Side-chain preferences at a nanobody interface with a nucleotidyl transferase domain protein

The target was a polymerase nucleotidyl transferase domain-containing protein from Thermoproteaceae: MYFRKTLLKMHSEIETWIKRLCEQGYTVVLFGSRARGEARIDSDWDVVVIGEEAPEPPPNDLAQVHYATPNEAEALVRDFNTIFIDAFYEGKLLCGNADLYSRLKKLAEATTRGLVKTKDGWMPASLPGK

The starting binder was a nanobody, numbered sequentially along its chain: EVQLVESGGGVVQPGGSLRLSCAASGFTISPYSMYWYRQAAGIERELIASITDRGRASYVDSVKGRFTISRDNSENTMYLQMNSLRAEDTGLYYCAAFLFGIGNPKGLEEYWGQGTLVTVSS

Computed backbone of the complex, before any changes:
């Protein structure tokens, strides 16, 4: 548990780091509680970073960073990696390749067809009375 | 109060052109990425174009070469030039901004316009 002033500084550092990644041409997708508008002051920043090379590391441990190349990101979504599925199911593109993001979002939607996200993970949707 | 207001929609024939505007108030767009989404009837909103604070544009394949996103920070306005319009471009066009503020640790603040309607038909 960090004090409020320290948390505000950590958030500012992460925002600056994200801006640098955007300037470097990475595709950056925010997901999790911050993307859903449900975050608390001490909630993580859940971030997918897509590019041909690994990005500079985050400035502090509030950032949970998941790196992949474009081809790796596609494979992770297709193979039902839950982090990448969550990122493209609920995530918001902060910067980068709009077409890649749109394709991966459609792929995540296709891959989760017939499923619902629960607290226990992705589960088959119930069929009413049949 | 943060507001985004789209304008420039209308009815146009296939092959025609329209220019959409997104006027922002309550914040300055210059440090932020801006987005155009569209929504056809019965479909979820889809991202079609984005532009970074430094002017780097990105497009989905279905609009590449036909649409151009731009920004004028001095007018606090973003634009979408739409050329070679097709029937499948018909829909409600939204501009969006996703704001992080220093000192807003609770999450992403999403701002959306109310949309401007584009109809491509004979």
């Amino acid at each position: 548990m960090y004090f409020r002033k320290t948390l505000l500084k950590m958030h500012s550092e992460i925002e600056t780091w994200i801006k640098r990644l955007c300037e470097q041409g990475y595709t950056v997708v925010l997901f999790g509680s911050r993307a859903r508008g449900e975050a608390r002051i001490d909630s993580d920043w859940d971030v997918v970073v897509i590019g041909e090379e690994a990005p500079e590391p985050p400035p502090n441990d509030l950032a949970q960073v998941h790196y992949a190349t474009p081809n790796e990101a596609e494979a992770l979504v297709r193979d039902f990696n839950t982090i990448f599925i969550d990122a493209f199911y609920e995530g918001k593109l902060l910067c980068g390749n709009a077409d890649l993001y749109s394709r991966l979002k459609k792929l995540a939607e296709a891959t989760t067809r017939g499923l619902v996200k629960t607290k226990d993970g992705w589960m088959p949707a119930s069929l009413p009375g049949k | 109060e943060v507001q985004l207001v789209e304008s420039g929609g209308g009815v146009v024939q296939p092959g025609g052109s329209l220019r959409l505007s997104c006027a922002a108030s309550g914040f300055t767009i210059s440090p932020y990425s801006m987005y155009w989404y569209r929504q056809a009837a019965g479909i979820e909103r889809e991202l079609i174009a984005s532009i970074t604070d430094r002017g780097r544009a990105s497009y989905v394949d279905s609009v590449k070469g036909r649409f151009t996103i731009s920004r004028d920070n001095s007018e606090n306005t973003m634009y979408l030039q739409m050329n070679s319009l097709r029937a499948e471009d018909t829909g409600l066009y939204y501009c969006a901004a996703f704001l992080f503020g220093i000192g807003n640790p609770k999450g992403l603040e999403e701002y959306w316009g109310q949309g401007t309607l584009v109809t491509v038909s004979s």

All structures and effects on binding described here were computed rather than measured.

In the first trial, mutating binder serine 58 to asparagine and glutamate 110 to glutamine made predicted binding decline sharply. Ser58, in CDR2, had hydrogen-bonded to the backbone of target Gly96 and Ala98, while Glu110, in CDR3, had formed a salt bridge with target Lys92. The variant could not be placed reliably on the target. Either the longer side chain at 58 or the lost charge at 110 could have been responsible, and the starting design remained the running best.

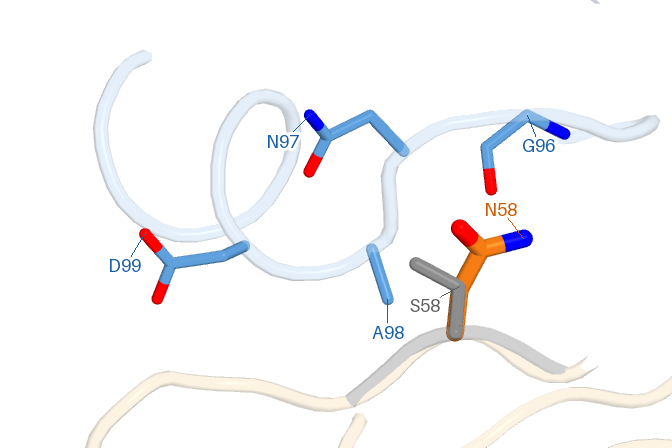
Serine 58 to asparagine, overlaid on the earlier pose near target Gly96 and Ala98, with the old side chain gray, the new one orange and target residues blue. The close-ups each come from a single predicted structure, whose polar contacts are dashed; the description keeps to bonds found in a majority of the models.

The paired substitution of binder tyrosine 35 to lysine and glycine 107 to isoleucine greatly reduced predicted affinity. Tyr35, in CDR1, had rested against Leu93 on a target strand and hydrogen-bonded to the backbone of Leu93 and Leu94. Gly107, in CDR3, had only grazed target Arg34 and Ala39. No dependable complex emerged, perhaps because lysine could not replace the aromatic ring or because isoleucine constrained the loop. Neither mutation was kept.

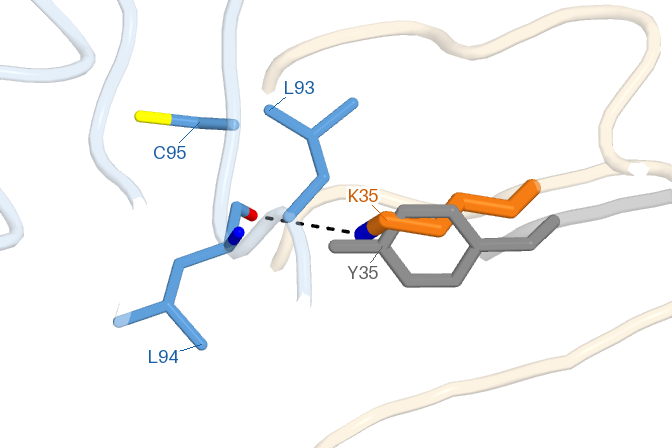
Tyrosine 35 to lysine, beside target Leu93, Leu94 and Cys95.

With binder proline 31 changed to alanine and asparagine 104 to threonine, predicted binding went up. Position 31, in CDR1, kept its backbone hydrogen bond to target Lys19. Thr104, in CDR3, brushed target Arg34, whereas asparagine had made no lasting contact. These small differences did not readily explain the gain, but both mutations entered the running best.

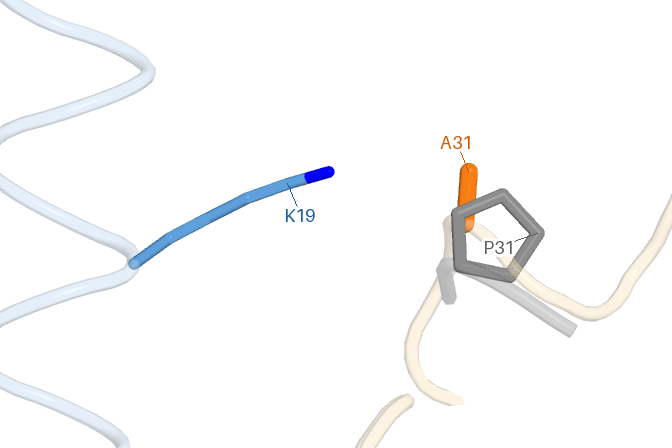
Proline 31 to alanine, beside target Lys19.

What binder serine 58 to leucine and phenylalanine 100 to tyrosine produced was much weaker predicted binding. Phe100, in CDR3, had nestled against target Glu15, Ile18, Trp45 and Leu94, a largely nonpolar patch that might accommodate a hydroxyl poorly. Leucine at 58, in turn, had no side-chain group to hydrogen-bond with the target backbone. The variant lacked a credible binding mode and was dropped.

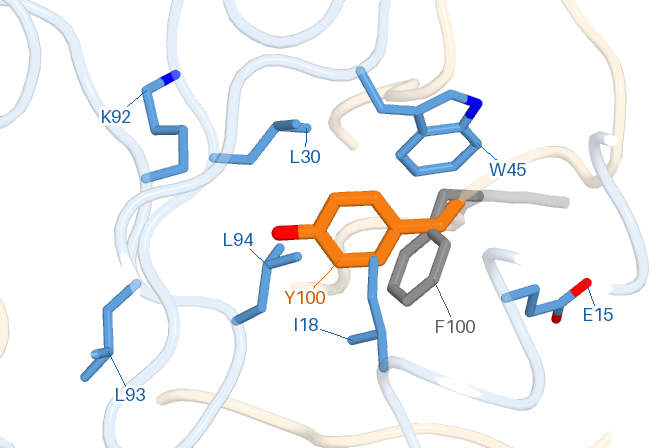
Phenylalanine 100 to tyrosine, overlaid on the earlier pose among target Glu15, Ile18, Trp45 and Leu94.

When arginine 54 to asparagine and proline 105 to serine were introduced into the running best, modelled binding declined steeply. Arg54, in CDR2, had formed a salt bridge with target Glu23, but the shorter, neutral asparagine found no stable partner. In CDR3, Ser105 settled against target Ile41, which proline had only skimmed, and elsewhere binder Ser58 gained contact with target Asn97. However, binder Ile102 left target Ser12, and binder Lys106 lost its backbone hydrogen bond with target Ala39. Both the missing charge and a loosened CDR3 were plausible causes, and the pair was discarded.

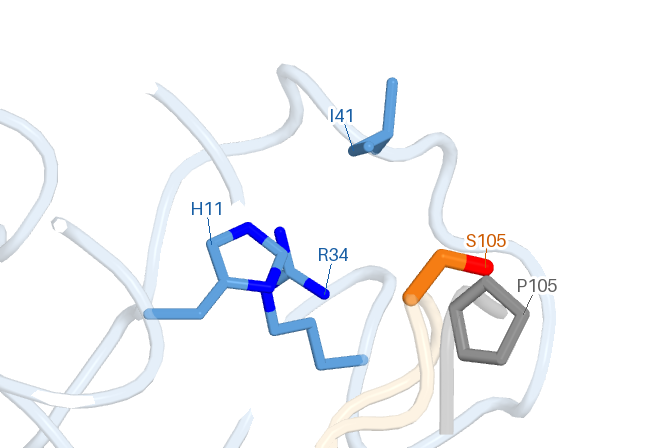
Proline 105 to serine, with target His11, Arg34 and Ile41.

The substitution of binder phenylalanine 100 to asparagine, together with lysine 106 to glutamate, strongly reduced computed affinity and was not retained. The variant's position on the target was uncertain. Asparagine was probably too small and polar to cover the patch around target Trp45. Binder Lys106 had bonded to target Ala39 through its backbone, so the cost of reversing its charge was less evident.

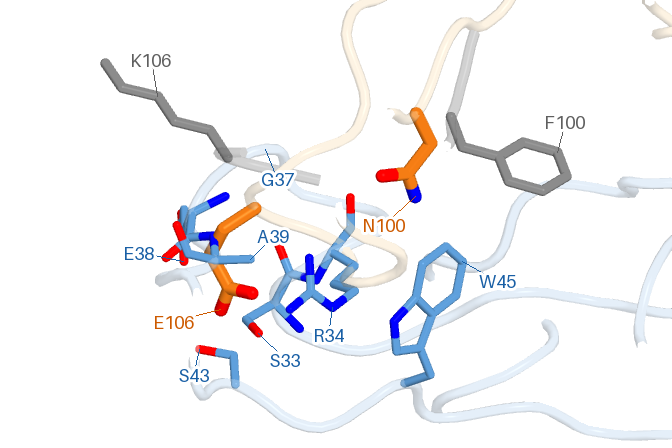
Lysine 106 to glutamate and phenylalanine 100 to asparagine, overlaid on the earlier pose near target Arg34, Ala39 and Trp45.

For binder serine 33 to tyrosine alone, predicted binding went far down. Ser33, in CDR1, had hydrogen-bonded to the backbone of target Leu94. The variant gave no trustworthy complex, so its contacts could not explain the loss. One possibility was that the hydroxyl, now held much farther from the binder backbone, had no suitable partner. The running best was unchanged.

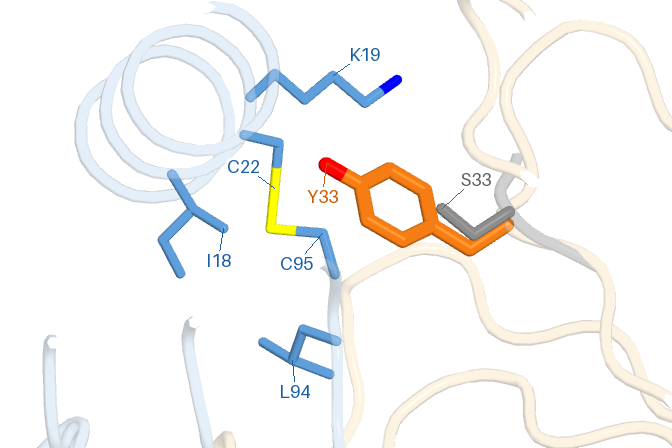
Serine 33 to tyrosine, overlaid on the earlier pose near target Lys19, Cys22, Leu94 and Cys95.

What binder serine 58 to leucine produced on its own was far weaker predicted binding, with no well-defined placement on the target. This mutation was therefore sufficient for a large loss without any change at position 100. The target loop at Gly96 and Ala98 seemed to require a small hydrogen-bonding partner, and serine stayed.

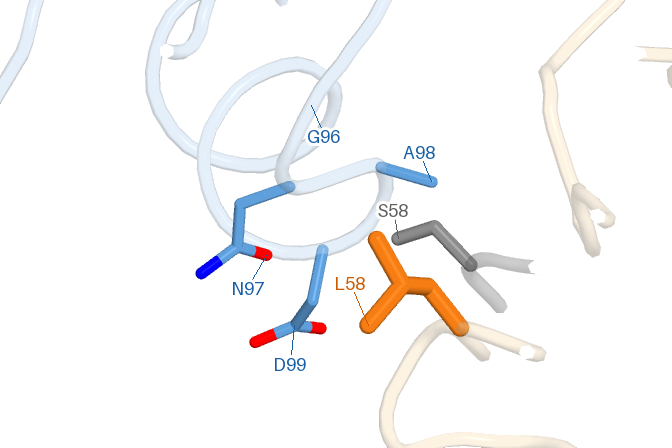
Serine 58 to leucine, beside target Gly96, Asn97, Ala98 and Asp99.

When phenylalanine 100 to asparagine and proline 105 to valine were introduced into the running best, expected binding declined severely. Pro105 had made only glancing contact with target Arg34, Ala39, Arg40 and Ile41, so removal of the well-packed ring at 100 seemed the likelier cause. With no reliable structure, an effect of valine on loop shape could not be excluded. The pair was set aside.

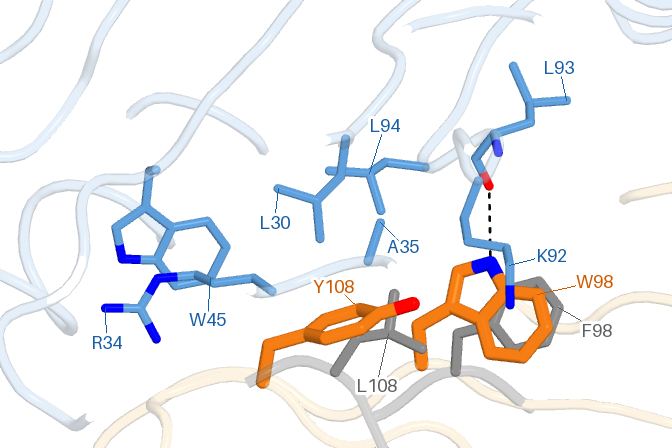
Leucine 108 to tyrosine and phenylalanine 98 to tryptophan, with target Leu30, Arg34, Lys92 and Leu93.

Immediately before that trial, and against the same running best, the substitution of binder phenylalanine 98 to tryptophan and leucine 108 to tyrosine had greatly reduced predicted affinity. Both lay in CDR3. Phe98 had scarcely reached target Leu93, whereas Trp98 hydrogen-bonded to its backbone and leaned on target Lys92. Leu108 had contacted target Leu30 and Lys92 and shared a backbone hydrogen bond with Arg34; Tyr108 lay against Leu30 and Arg34 without that bond. The backbone of binder Lys106 also switched partners from target Ala39 to Arg34. The larger rings may have displaced the loop at a cost exceeding the new contacts, and neither was kept.

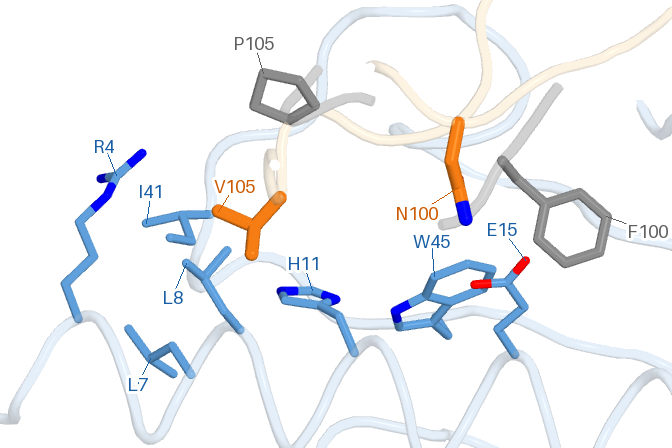
Phenylalanine 100 to asparagine and proline 105 to valine, overlaid on the earlier pose near target Glu15, Ile41 and Trp45.

With binder serine 50 changed to glutamate and phenylalanine 100 to tyrosine, computed binding went down sharply. Ser50, in CDR2, had lightly touched target Gly96 and Ala98, where a longer, charged side chain might have been crowded. Tyrosine again brought a hydroxyl to the nonpolar patch. No convincing complex was available to distinguish these explanations, and the variant was rejected.

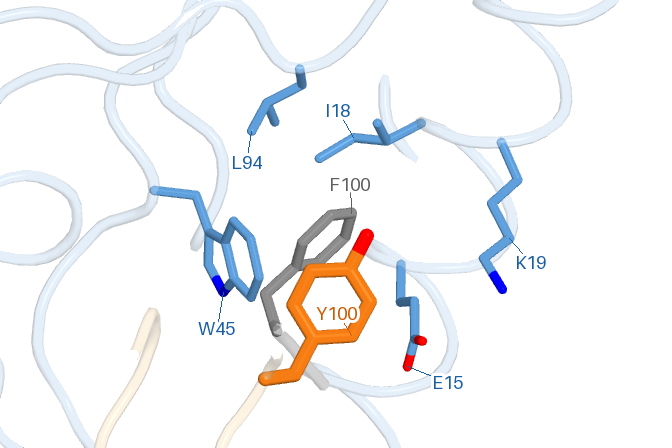
Phenylalanine 100 to tyrosine, overlaid on the earlier pose with target Glu15, Ile18, Lys19, Trp45 and Leu94.

What binder phenylalanine 100 to lysine and lysine 106 to serine produced was much weaker modelled binding. Lysine at 100 could in principle have paired with target Glu15, but the variant found no settled orientation. A nearby opposite charge was apparently no substitute for ring packing, although the mutation at 106 may have contributed. Neither was carried forward.

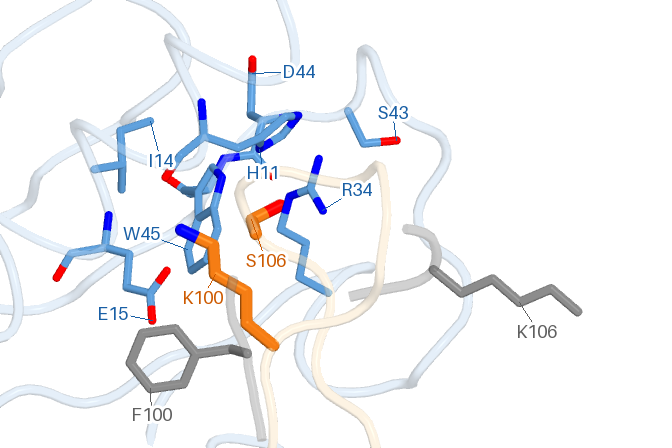
Phenylalanine 100 to lysine and lysine 106 to serine, overlaid on the earlier pose near target Glu15, Arg34 and Trp45.

When phenylalanine 100 to arginine and glycine 107 to aspartate were introduced into the running best, predicted binding again declined heavily, and the bound arrangement became uncertain. Arginine put a charge where the ring had met target Ile18, Trp45 and Leu94. Aspartate may also have restricted the binder backbone beside target Arg34 and Ala39. Both were dropped.

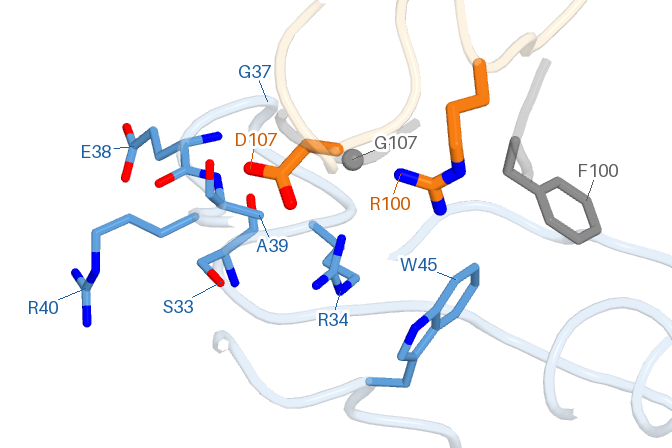
Phenylalanine 100 to arginine and glycine 107 to aspartate, overlaid on the earlier pose near target Arg34, Ala39 and Trp45.

The single substitution of binder phenylalanine 100 to histidine greatly reduced expected affinity and left no dependable model of the complex. This trial isolated position 100. Histidine is aromatic but smaller and more polar, which suggested that the patch around target Trp45 needed hydrophobic surface as well as a flat ring. Phenylalanine was retained.

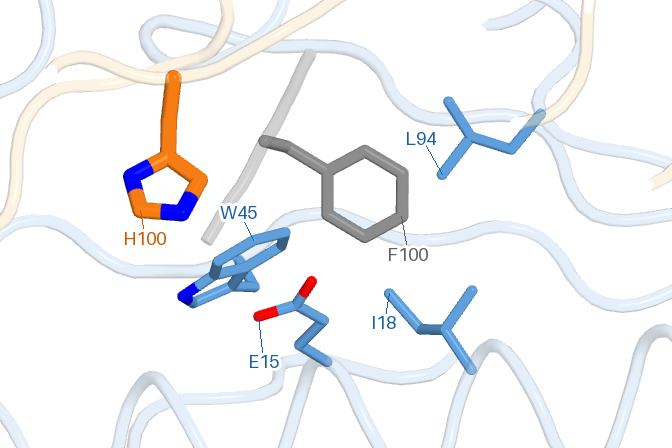
Phenylalanine 100 to histidine, overlaid on the earlier pose among target Glu15, Ile18, Trp45 and Leu94.

For binder serine 33 to lysine with phenylalanine 98 to isoleucine, predicted binding went far down. Ser33 had bonded to the backbone of target Leu94, while Phe98 had made only marginal contact with target Leu93. Burying a charge beside that strand could have been costly, but the variant could not be positioned with confidence, and this trial alone did not separate the mutations. The running best stood.

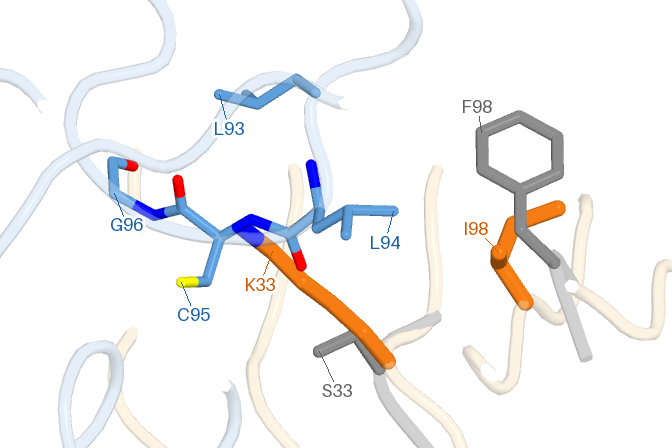
Serine 33 to lysine and phenylalanine 98 to isoleucine, overlaid on the earlier pose along target Leu93, Leu94, Cys95 and Gly96.

What binder serine 33 to phenylalanine produced was much tighter predicted binding, and the variant became the running best. The hydrogen bond to target Leu94 gave way to ring packing against target Cys22, Leu94 and Cys95, and binder framework residue Val60 gained contact with target Ala98. The site evidently had room for a large side chain. The earlier losses with tyrosine and lysine therefore more likely reflected polarity than bulk.

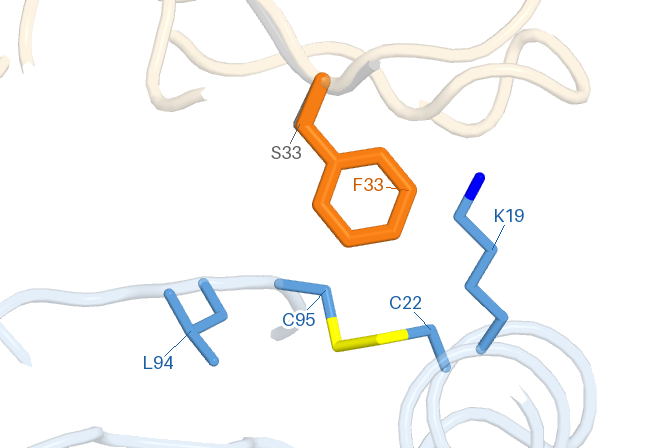
Serine 33 to phenylalanine, among target Lys19, Cys22, Leu94 and Cys95.

When phenylalanine 98 to isoleucine and glycine 103 to serine were introduced into the running best, predicted binding improved. Phe98 had by then come to rest against target Lys92, and Ile98 reached both Lys92 and Leu94. In the same loop, Ser103 made no persistent contact, whereas glycine had grazed target Leu8. Binder Phe33 additionally met target Lys19, although binder Arg54 lost its salt bridge with target Glu23. Closer nonpolar packing may have outweighed that loss, but neither mutation could be credited alone. Both were carried forward.

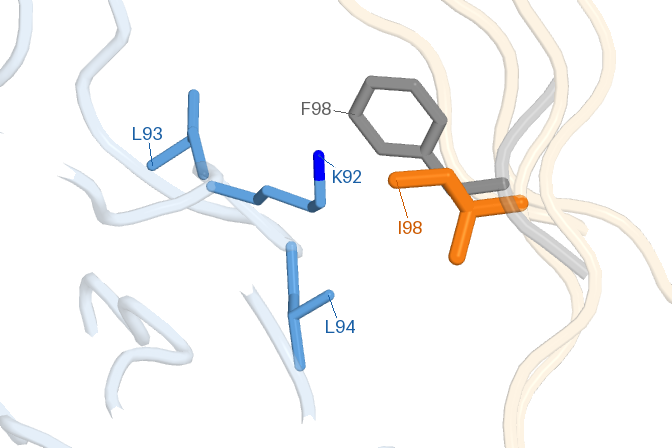
Phenylalanine 98 to isoleucine, beside target Lys92, Leu93 and Leu94.

The substitution of binder phenylalanine 33 to tyrosine and glycine 101 to threonine strongly reduced computed affinity and was not kept. Tyr33 still contacted target Cys22, Leu94 and Cys95, but no longer Lys19. Thr101, in CDR3, lost the faint contacts of glycine with target His11, Glu15 and Trp45. Binder Arg54 regained its salt bridge and Ile102 met target His11, but binder Arg56 lost its hydrogen bonds to the backbone of target Cys22 and Glu23. The result agreed with a penalty for a ring hydroxyl at 33, though threonine may also have disturbed CDR3.

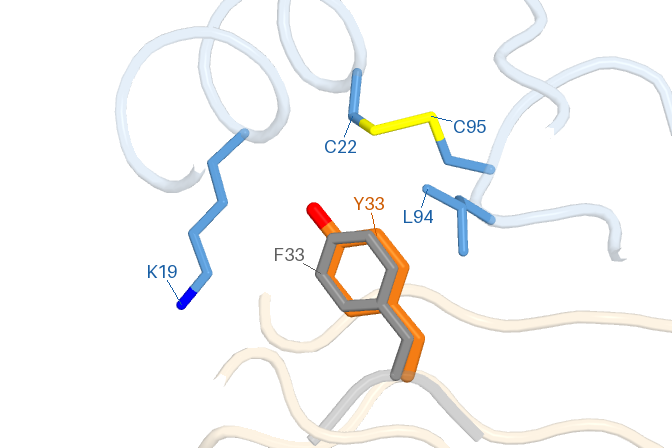
Phenylalanine 33 to tyrosine, among target Lys19, Cys22, Leu94 and Cys95.

The best design overall carried Ala31, Phe33, Ile98, Ser103 and Thr104, had a confidently modelled interface, and was predicted to bind far better than the start: EVQLVESGGGVVQPGGSLRLSCAASGFTISAYFMYWYRQAAGIERELIASITDRGRASYVDSVKGRFTISRDNSENTMYLQMNSLRAEDTGLYYCAAILFGISTPKGLEEYWGQGTLVTVSS

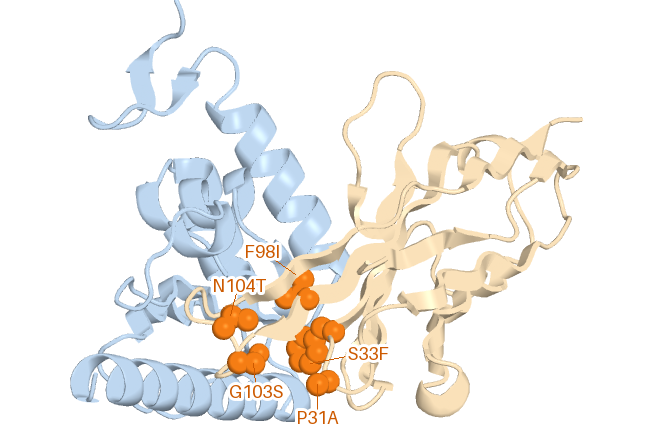
The whole final complex, with the target pale blue, the binder pale orange and side chains that differ from the start as orange spheres.

Taken together, the predictions favored a binder that covered the target strand from Lys92 to Cys95, and the neighbouring helix, with nonpolar side chains. Phenylalanine was preferred at binder position 33, against target Lys19, Cys22, Leu94 and Cys95, and at position 100, against the patch around target Ile18 and Trp45. Isoleucine suited position 98, although it was only tested in combination. Position 58 favored a small hydrogen-bonding residue, serine, facing the backbone of target Gly96 and Ala98.

Around this core, the best model retained hydrogen bonds from binder Tyr35 to the target strand and from binder Arg56 to the helix. It also held salt bridges from binder Glu110, Asp53 and Glu46 to target Lys92, Lys19 and Lys106, respectively, though none of these contacts was tested in isolation. The predictions disfavored tyrosine at 33, histidine at 100 and leucine at 58. On the weaker evidence of paired mutations, they also argued against lysine at 33 or 35, other polar or charged residues at 100, and larger rings at 98 and 108.